# Antibody Fv mutations against a Paenibacillus FeS cluster biogenesis domain-containing protein

Target sequence: MYIHLTDAAAERLSSYDLAEGERFRLVYDAEGCGCAVSGVAALWLTNAPESDEREAQTNVGNVSIAYLQRHEVFFEDRLRLDYNPERRAFRLSSNGQIYGNGIDVIDRRAALRTPADAPR

Starting Fv, numbered sequentially along each chain: VH: EVQLVQSGAEVKKPGSSVKVSCKASGGSFSNYLYSWVRQAPGQGLEWMGVILPDVGFINYAQKFQGRVTITADESTSTAYMELSSLRSEDTAVYYCARYQKVSHTFSYVAYWGQGTLVTVSS VL: NFMLTQPHSVSESPGKTVTISCTRSSGSITDHRIQWYQQRPGSAPTTVIYDNSNRPSGVPDRFSGSIDSSSNSASLTISGLKTEDEADYYCQSFINPPITVVFGGGTKLTVL

Predicted structure:
């Protein structure tokens, strides 16, 4: 999986001061809001490793995005991640598809961290 | 070579349920997307829903929401579709279908089951 | 939720070219990839075009697919028509997320 980050997306993700073991993860969230219709593309902030976790290739060296091997089939092999600062939301797309226009980073860390760990 | 073999034809009364099976052979099962598609006599293809067993992902067409249940048994490499509260307009051939992966994602149906005729009559 | 609208039937003579349209009712045809299926009587469908314009192995190059954002449609073009091309043809959109499948109404191709 290759994800091209725009400058805005890379800057926004870099603003998080990640502790060791913390990472961003692109997921296909089948358990969303508990609706009858499931499956959304989402960006998690996580500190819980998964056995099938893999690192996506990106155009930037200072930002890492993981994904789950079992979710790879929901995504094309070349993706673009953009960020709109006015909307405070990410856009995930490919050349042939839009995956989402209002993607937030969702904090999925196993324990609540103090406010000093969140981006300021 | 991948094959999808479906259960045999069924005749059902209105108000009853039918459960059609689709056994996959010749490859891995749980990491592929399977859909159920029906075709009434002289009519077009109608999508009913999809399952990806590995992740537990399921999505139903809105028309069938509340009447259709799609499941999979990984130990037997078998997908199932159950349609309840049957009506005469549910008379159709029911197909299971497996999608092909292209560039790590699902694209098109590469394998179809032979179809299962379900006839709903009084 | 959108619909894919196809002509009910088309006909053309052997050796000629036919185009079958597939028009999306709402949203852009470019938002999701389009597949085309051929179905002969009494048989399950088979794929002739995937991801707008690609052919699976074994499908002749006289089958081609395209999309047009200005008419909001996809097209299946069959050149050098043969009598064996007489079939029903369905376009299909693969939506994700969530994974949802939409079929066009189908087009009966008659080769006269």
């Amino acid at each position: 999986m290759y994800i091209h980050l725009t400058d805005a997306a890379a800057e926004r993700l870099s603003s998080y001061d990640l502790a060791e073991g913390e990472r961003f993860r692109l997921v296909y969230d089948a358990e969303g809001c508990g609706c009858a219709v499931s499956g959304v593309a989402a960006l998690w902030l996580t500190n819980a490793p998964e056995s099938d976790e893999r690192e996506a290739q990106t155009n930037v060296g200072n930002v890492s995005i993981a994904y789950l091997q079992r979710h790879e089939v929901f995504f094309e092999d070349r993706l673009r991640l953009d960020y709109n600062p006015e909307r405070r939301a990410f856009r995930l797309s490919s050349n042939g598809q839009i995956y989402g226009n209002g993607i937030d980073v969702i904090d999925r860390r196993a324990a609540l961290r103090t406010p000093a760990d969140a981006p300021r | 070579e991948v094959q999808l073999v479906q259960s045999g034809a069924e005749v059902k009364k209105p108000g009853s349920s039918v459960k059609v099976s689709c056994k996959a052979s010749g490859g891995s099962f749980s990491n592929y997307l399977y859909s159920w598609v029906r075709q009434a006599p002289g009519q077009g293809l109608e999508w009913m829903g999809v399952i990806l067993p590995d992740v537990g992902f399921i999505n139903y067409a809105q028309k069938f929401q509340g009447r259709v249940t799609i499941t999979a048994d990984e130990s037997t490499s078998t997908a199932y579709m159950e349609l309840s509260s049957l009506r005469s307009e549910d008379t159709a051939v029911y197909y299971c279908a497996r999608y092909q992966k292209v560039s790590h994602t699902f694209s098109y149906v590469a394998y179809w089951g032979q179809g299962t005729l379900v006839t709903v009559s009084s | 939720n959108f619909m894919l609208t196809q002509p009910h039937s088309v006909s053309e003579s052997p050796g000629k070219t036919v185009t079958i349209s597939c028009t999306r009712s709402s949203g852009s045809i470019t938002d999701h990839r389009i597949q085309w299926y051929q179905q002969r009587p009494g048989s399950a469908p088979t794929t002739v075009i995937y991801d707008n314009s690609n052919r699976p192995s074994g499908v002749p190059d006289r089958f081609s697919g395209s999309i047009d954002s200005s008419s909001n449609s996809a097209s299946l073009t069959i050149s050098g028509l043969k009598t064996e091309d007489e079939a029903d043809y369905y376009c299909q959109s693969f939506i994700n997320p969530p994974i949802t499948v939409v079929f066009g109404g189908g087009t009966k191709l008659t080769v006269l």

All structures and mutation effects described here were computed, not measured.

## Candidate 1: heavy-chain Leu52Gln and Lys101Ser

According to the prediction, Leu52Gln with Lys101Ser made the starting Fv far worse at holding the target. Leu52 had rested on target Phe74 and Lys101 on target Val73. Both replacements offered less hydrocarbon to this greasy patch, but the complex could not be modelled reliably, and neither mutation could be blamed alone.

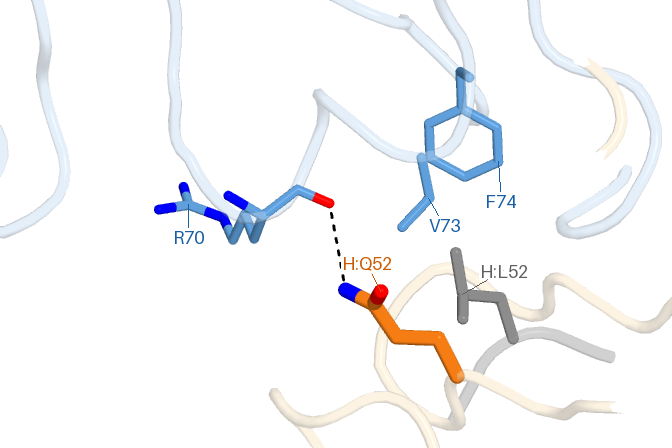
Heavy-chain Leu52Gln near target Arg70, Val73 and Phe74, with the old side chain gray, the new one orange and the target blue. In every panel, a dashed line is a polar contact in that particular model; only those that persist from model to model count as bonds in the text.

## Candidate 2: heavy-chain Ser103Gln

On this prediction, Ser103Gln left binding about the same. Both side chains only grazed target Glu76 and Asp77. Heavy-chain His104 gained a hydrogen bond to that aspartate without evident benefit, so the start remained the running best.

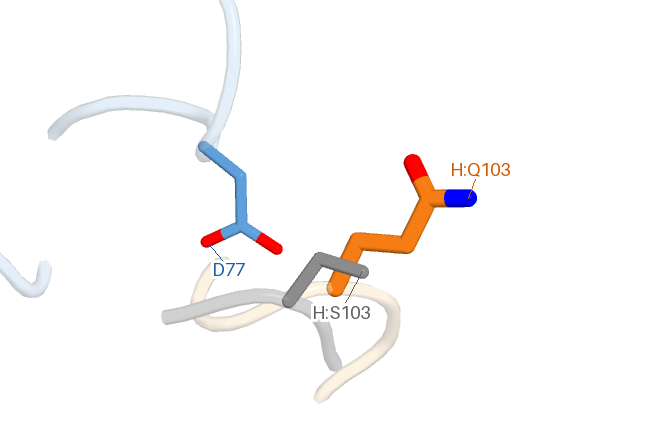
Heavy-chain Ser103Gln beside target Asp77.

## Candidate 3: light-chain His32Phe

His32Phe was predicted to be neutral for binding and was not kept. Histidine had skimmed target Gly96 and Gln97, whereas phenylalanine settled against Gln97. That extra packing apparently counted for little.

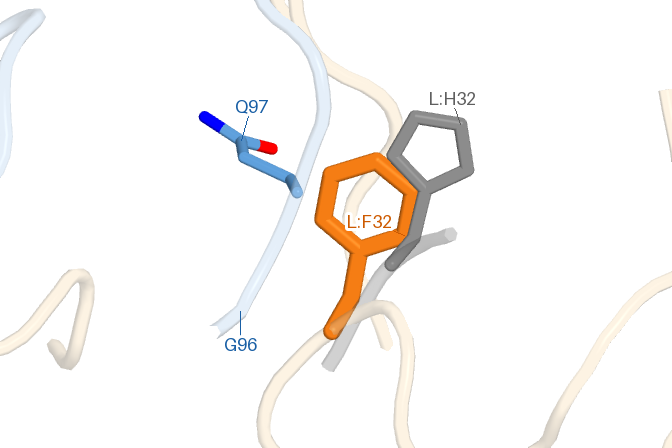
Light-chain His32Phe beside target Gly96 and Gln97.

## Candidate 4: heavy-chain Val55Leu

In the prediction, Val55Leu made the Fv better at holding the target, and it became the running best. Both residues lay against Arg70 and Phe74 on the target's helix, but the longer leucine probably filled the space more snugly. Elsewhere, heavy-chain Phe57 gained contact with target Ser38, while light-chain Pro98 left target Gly39 and light-chain Ile99 lost its backbone hydrogen bond to target Tyr28.

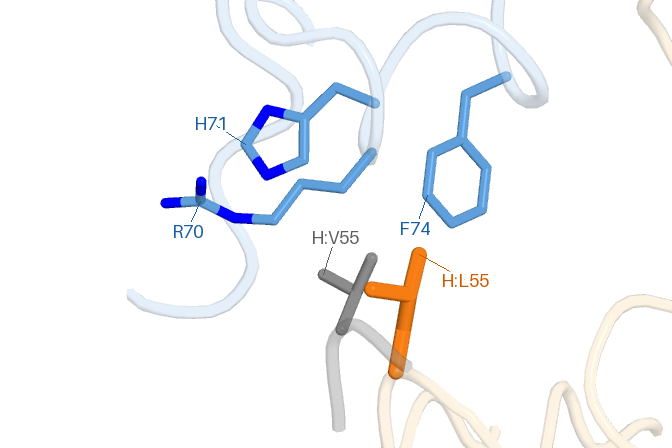
Heavy-chain Val55Leu with target Arg70, His71 and Phe74.

## Candidate 5: heavy-chain Ser103Lys and light-chain Asn96Ser

Ser103Lys with Asn96Ser made predicted binding far weaker, and both were dropped. In the running best, Ser103 hydrogen-bonded to target Asp77, and Asn96 to target Tyr28, Phe74 and Gln97. No dependable pose emerged for the mutant. Serine may have been too short to maintain the asparagine's network, though the lysine could also have contributed.

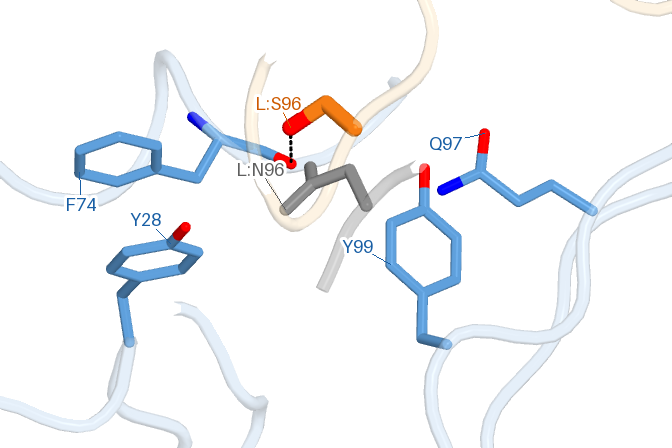
Light-chain Asn96Ser among target Tyr28, Phe74, Gln97 and Tyr99.

## Candidate 6: heavy-chain Phe106Tyr

Applied to the running best, Phe106Tyr was predicted to be detrimental and was set aside. The ring still sat on target Val73, but heavy-chain Lys101 lost its contact there. The added hydroxyl may have been awkward to accommodate beside this nonpolar spot.

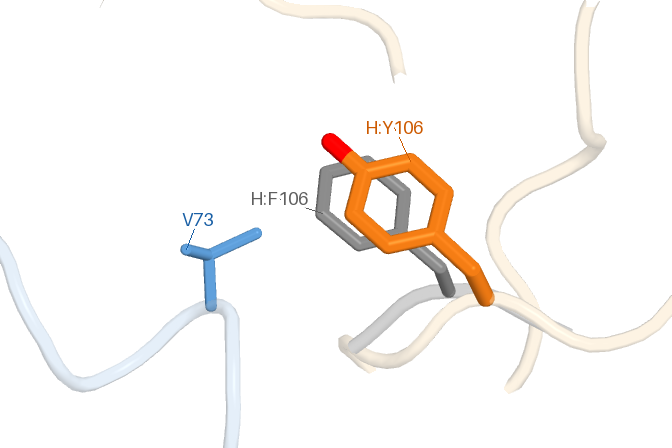
Heavy-chain Phe106Tyr beside target Val73.

## Candidate 7: light-chain Arg33Ser

According to the prediction, Arg33Ser left the Fv far worse at holding the target. Arginine had formed a salt bridge with target Glu76, along with packing and a backbone hydrogen bond at target Gly96. Serine merely brushed that glycine, and its lack of reach and charge likely explained the drop. Arginine stayed.

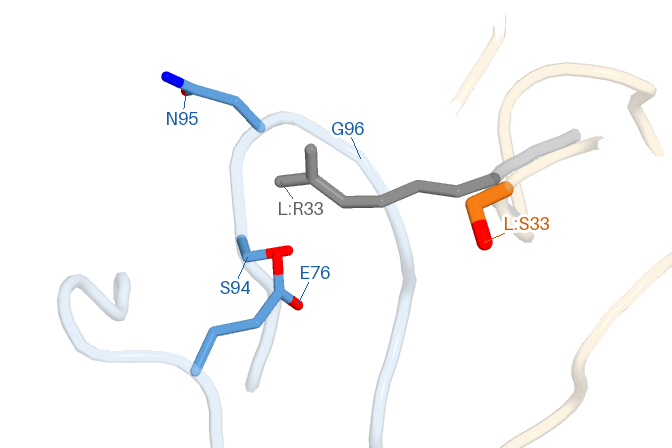
Light-chain Arg33Ser with target Glu76, Ser94, Asn95 and Gly96.

## Candidate 8: heavy-chain Ser103Asp

On this prediction, Ser103Asp made no real difference to binding and was not adopted. It gave up the hydrogen bond to target Asp77 and put a negative charge near that residue and target Glu76. This tolerance suggested a peripheral, solvent-exposed position.

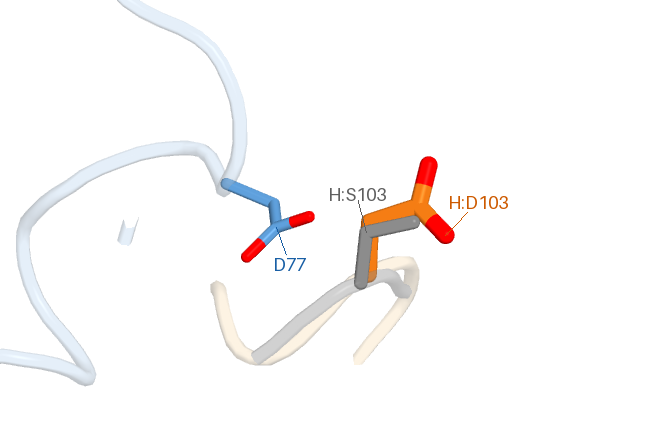
Heavy-chain Ser103Asp beside target Asp77.

## Candidate 9: heavy-chain Ile58Val

Ile58Val was predicted to be neutral, leaving the running best unchanged. Isoleucine had hardly reached target Ser38 and valine made no consistent contact, so there was probably little to lose. Light-chain Pro97 picked up target Ala41, and light-chain Ile99 regained its bond to target Tyr28.

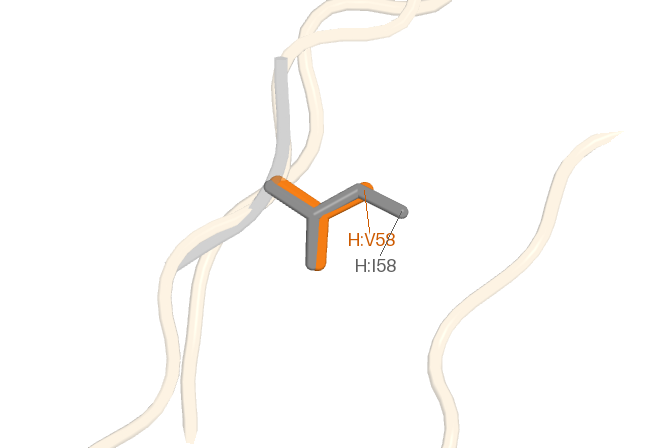
Heavy-chain Ile58Val, with no target residue close enough to draw.

## Candidate 10: heavy-chain Phe106His

As modelled, Phe106His made the Fv far worse at holding the target, and it was discarded. Histidine lay against target Glu76 instead of Val73. Neighbouring heavy-chain Thr105 lost its hydrogen bond to the target's Val73 backbone and its packing on target Phe75. Together with the tyrosine result, this suggested that a ring here needed to be nonpolar.

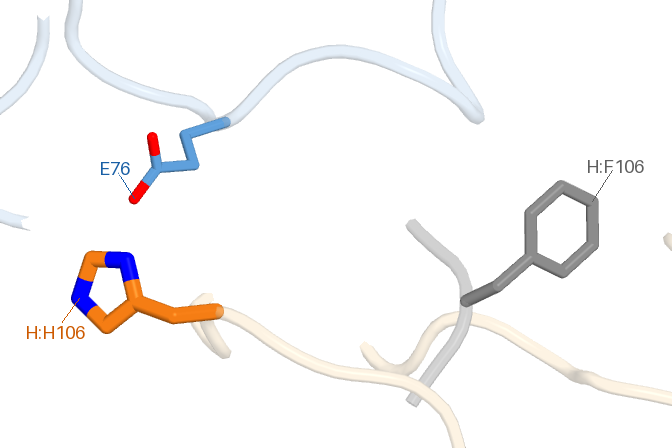
Heavy-chain Phe106His near target Glu76, with the old binder laid onto the new pose.

## Candidate 11: light-chain Pro97Ala

Pro97Ala made predicted binding stronger and joined Val55Leu in the running best. Proline had touched target Tyr28, Val40 and Tyr99, while alanine kept only Tyr99. Next door, light-chain Asn96 traded its side-chain contacts with target Tyr28 for a backbone hydrogen bond and gained a side-chain bond to target Gln97. Heavy-chain Phe57 also reached target Ala30. Removing proline's rigid ring may have let CDR-L3 settle better against the target's strands, outweighing the lost packing.

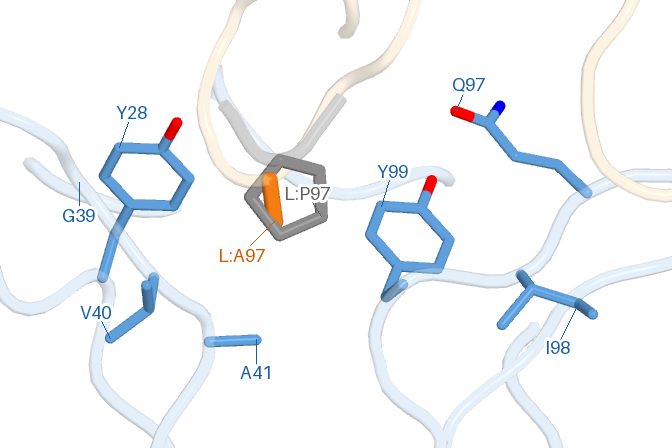
Light-chain Pro97Ala among target residues including Tyr28, Val40, Gln97 and Tyr99.

## Candidate 12: heavy-chain Lys101Trp and light-chain Ile99Leu

Applied together, Lys101Trp and Ile99Leu were predicted to be severely detrimental, and neither was kept. Lysine had only grazed target Val73, whereas tryptophan leaned on target Gln69. Leucine kept isoleucine's contact with target Phe74 and added Val73, but lost the backbone hydrogen bond to target Tyr28. The whole Fv docked differently, perhaps to accommodate the bulky tryptophan, although the mutations' effects could not be separated.

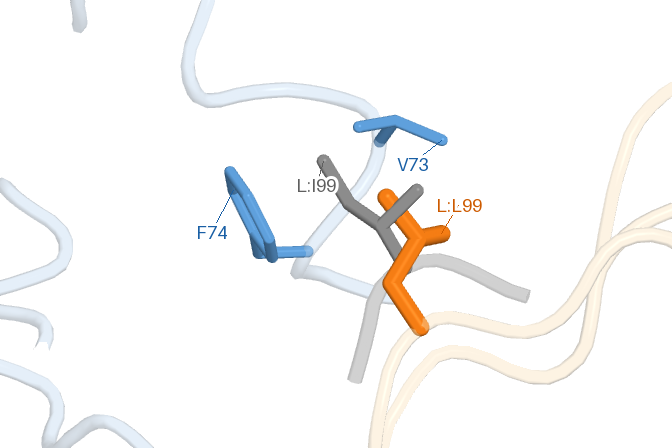
Light-chain Ile99Leu near target Val73 and Phe74, with the old binder laid onto the new pose.

## Candidate 13: light-chain Asn96Ile

According to the prediction, Asn96Ile made the Fv better at holding the target, and it was carried forward. Asparagine's side-chain hydrogen bonds to target Gln97 and the Phe74 backbone disappeared. Isoleucine nestled against target Phe74, Gln97 and Tyr99 while its backbone bonded to Tyr28 and Gln97. Light-chain Asp31 and Phe94 also gained backbone bonds to target Gln97, though light-chain Ile99 lost its bond to target Tyr28. This aromatic-lined site seemed to suit a hydrophobic side chain, with the backbone supplying the polar contacts.

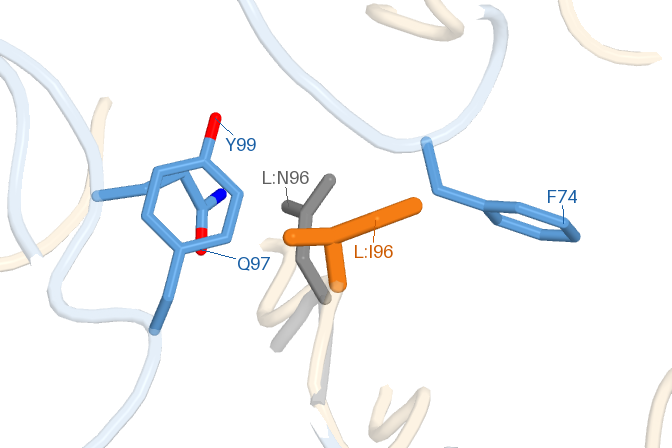
Light-chain Asn96Ile among target Phe74, Gln97 and Tyr99.

## Candidate 14: heavy-chain Phe57Val and light-chain His32Tyr

On this prediction, Phe57Val with His32Tyr made binding stronger, and both entered the running best. Valine kept target Tyr28 but released Ser38 and Gly39, while tyrosine extended histidine's packing on target Gln97 to Ile98. Heavy-chain His104 gained contact with target Glu76, and hydrogen bonds from heavy-chain Thr105 and light-chain Arg33 to the target backbone were lost. Tyrosine's wider coverage may have helped, but phenylalanine there had been neutral in the starting Fv, and neither new mutation was tested alone.

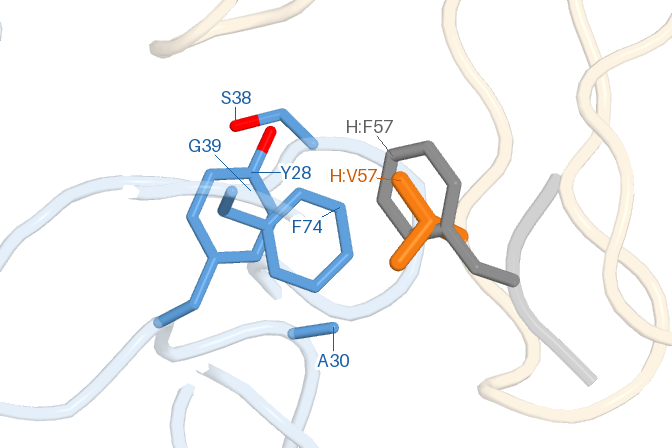
Heavy-chain Phe57Val with target Tyr28, Ala30, Ser38, Gly39 and Phe74.

## Candidate 15: heavy-chain Ile58Leu

Ile58Leu was predicted to be neutral for binding and was not retained. A glancing contact with target Ser38 became a backbone hydrogen bond, and heavy-chain Lys101 returned to target Val73. The contacts did not explain why these gains brought no benefit.

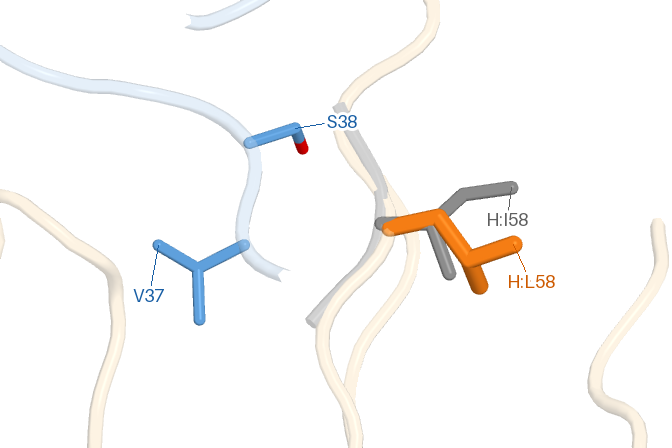
Heavy-chain Ile58Leu beside target Val37 and Ser38.

## Candidate 16: heavy-chain Leu55Val and light-chain Tyr32Lys

In the prediction, Leu55Val with Tyr32Lys made the Fv far worse at holding the target, so the running best stood. Leu55 had covered target Arg70 and Phe74, and Tyr32 target Gln97 and Ile98. The mutant could not be placed with any certainty. Valine at 55 had supported a pose in the starting Fv, so losing the ring at 32 plausibly added to the damage.

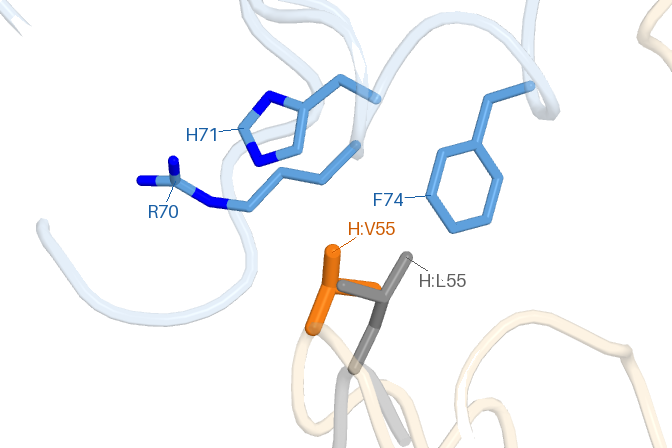
Heavy-chain Leu55Val with target Arg70, His71 and Phe74.

## The overall best and what this target wants

Candidate 14 was the overall best, predicted to bind far better than the start and modelled with a confident interface. It carried heavy-chain Val55Leu and Phe57Val, plus light-chain His32Tyr, Asn96Ile and Pro97Ala.

Final Fv: VH: EVQLVQSGAEVKKPGSSVKVSCKASGGSFSNYLYSWVRQAPGQGLEWMGVILPDLGVINYAQKFQGRVTITADESTSTAYMELSSLRSEDTAVYYCARYQKVSHTFSYVAYWGQGTLVTVSS VL: NFMLTQPHSVSESPGKTVTISCTRSSGSITDYRIQWYQQRPGSAPTTVIYDNSNRPSGVPDRFSGSIDSSSNSASLTISGLKTEDEADYYCQSFIIAPITVVFGGGTKLTVL

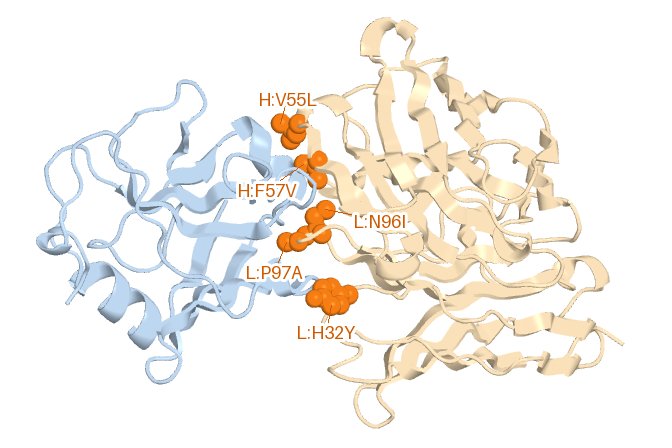
The final complex, with the target pale blue, the binder pale orange and side chains that differ from the start as orange spheres.

The predictions favored nonpolar cover for the target's helix, with heavy-chain Leu52 and Leu55 on target Phe74 and heavy-chain Phe106 on target Val73. Beside that patch, they favored the long, positive light-chain Arg33 opposite target Glu76. Along the target's strands, they preferred hydrophobic light-chain Ile96 and small light-chain Ala97, with backbone hydrogen bonds to target Tyr28 and Gln97. Light-chain Tyr32 and heavy-chain Val57 were supported only as a pair.

Single mutations at heavy-chain 58 and 103 made little predicted difference. The clearest things to avoid were polar rings at heavy-chain 106 and loss of the light-chain Arg33 salt bridge. The predictions also disfavored paired mutations that stripped hydrocarbon from the helix contacts or included heavy-chain Trp101, light-chain Ser96 or light-chain Lys32, though individual blame remained uncertain.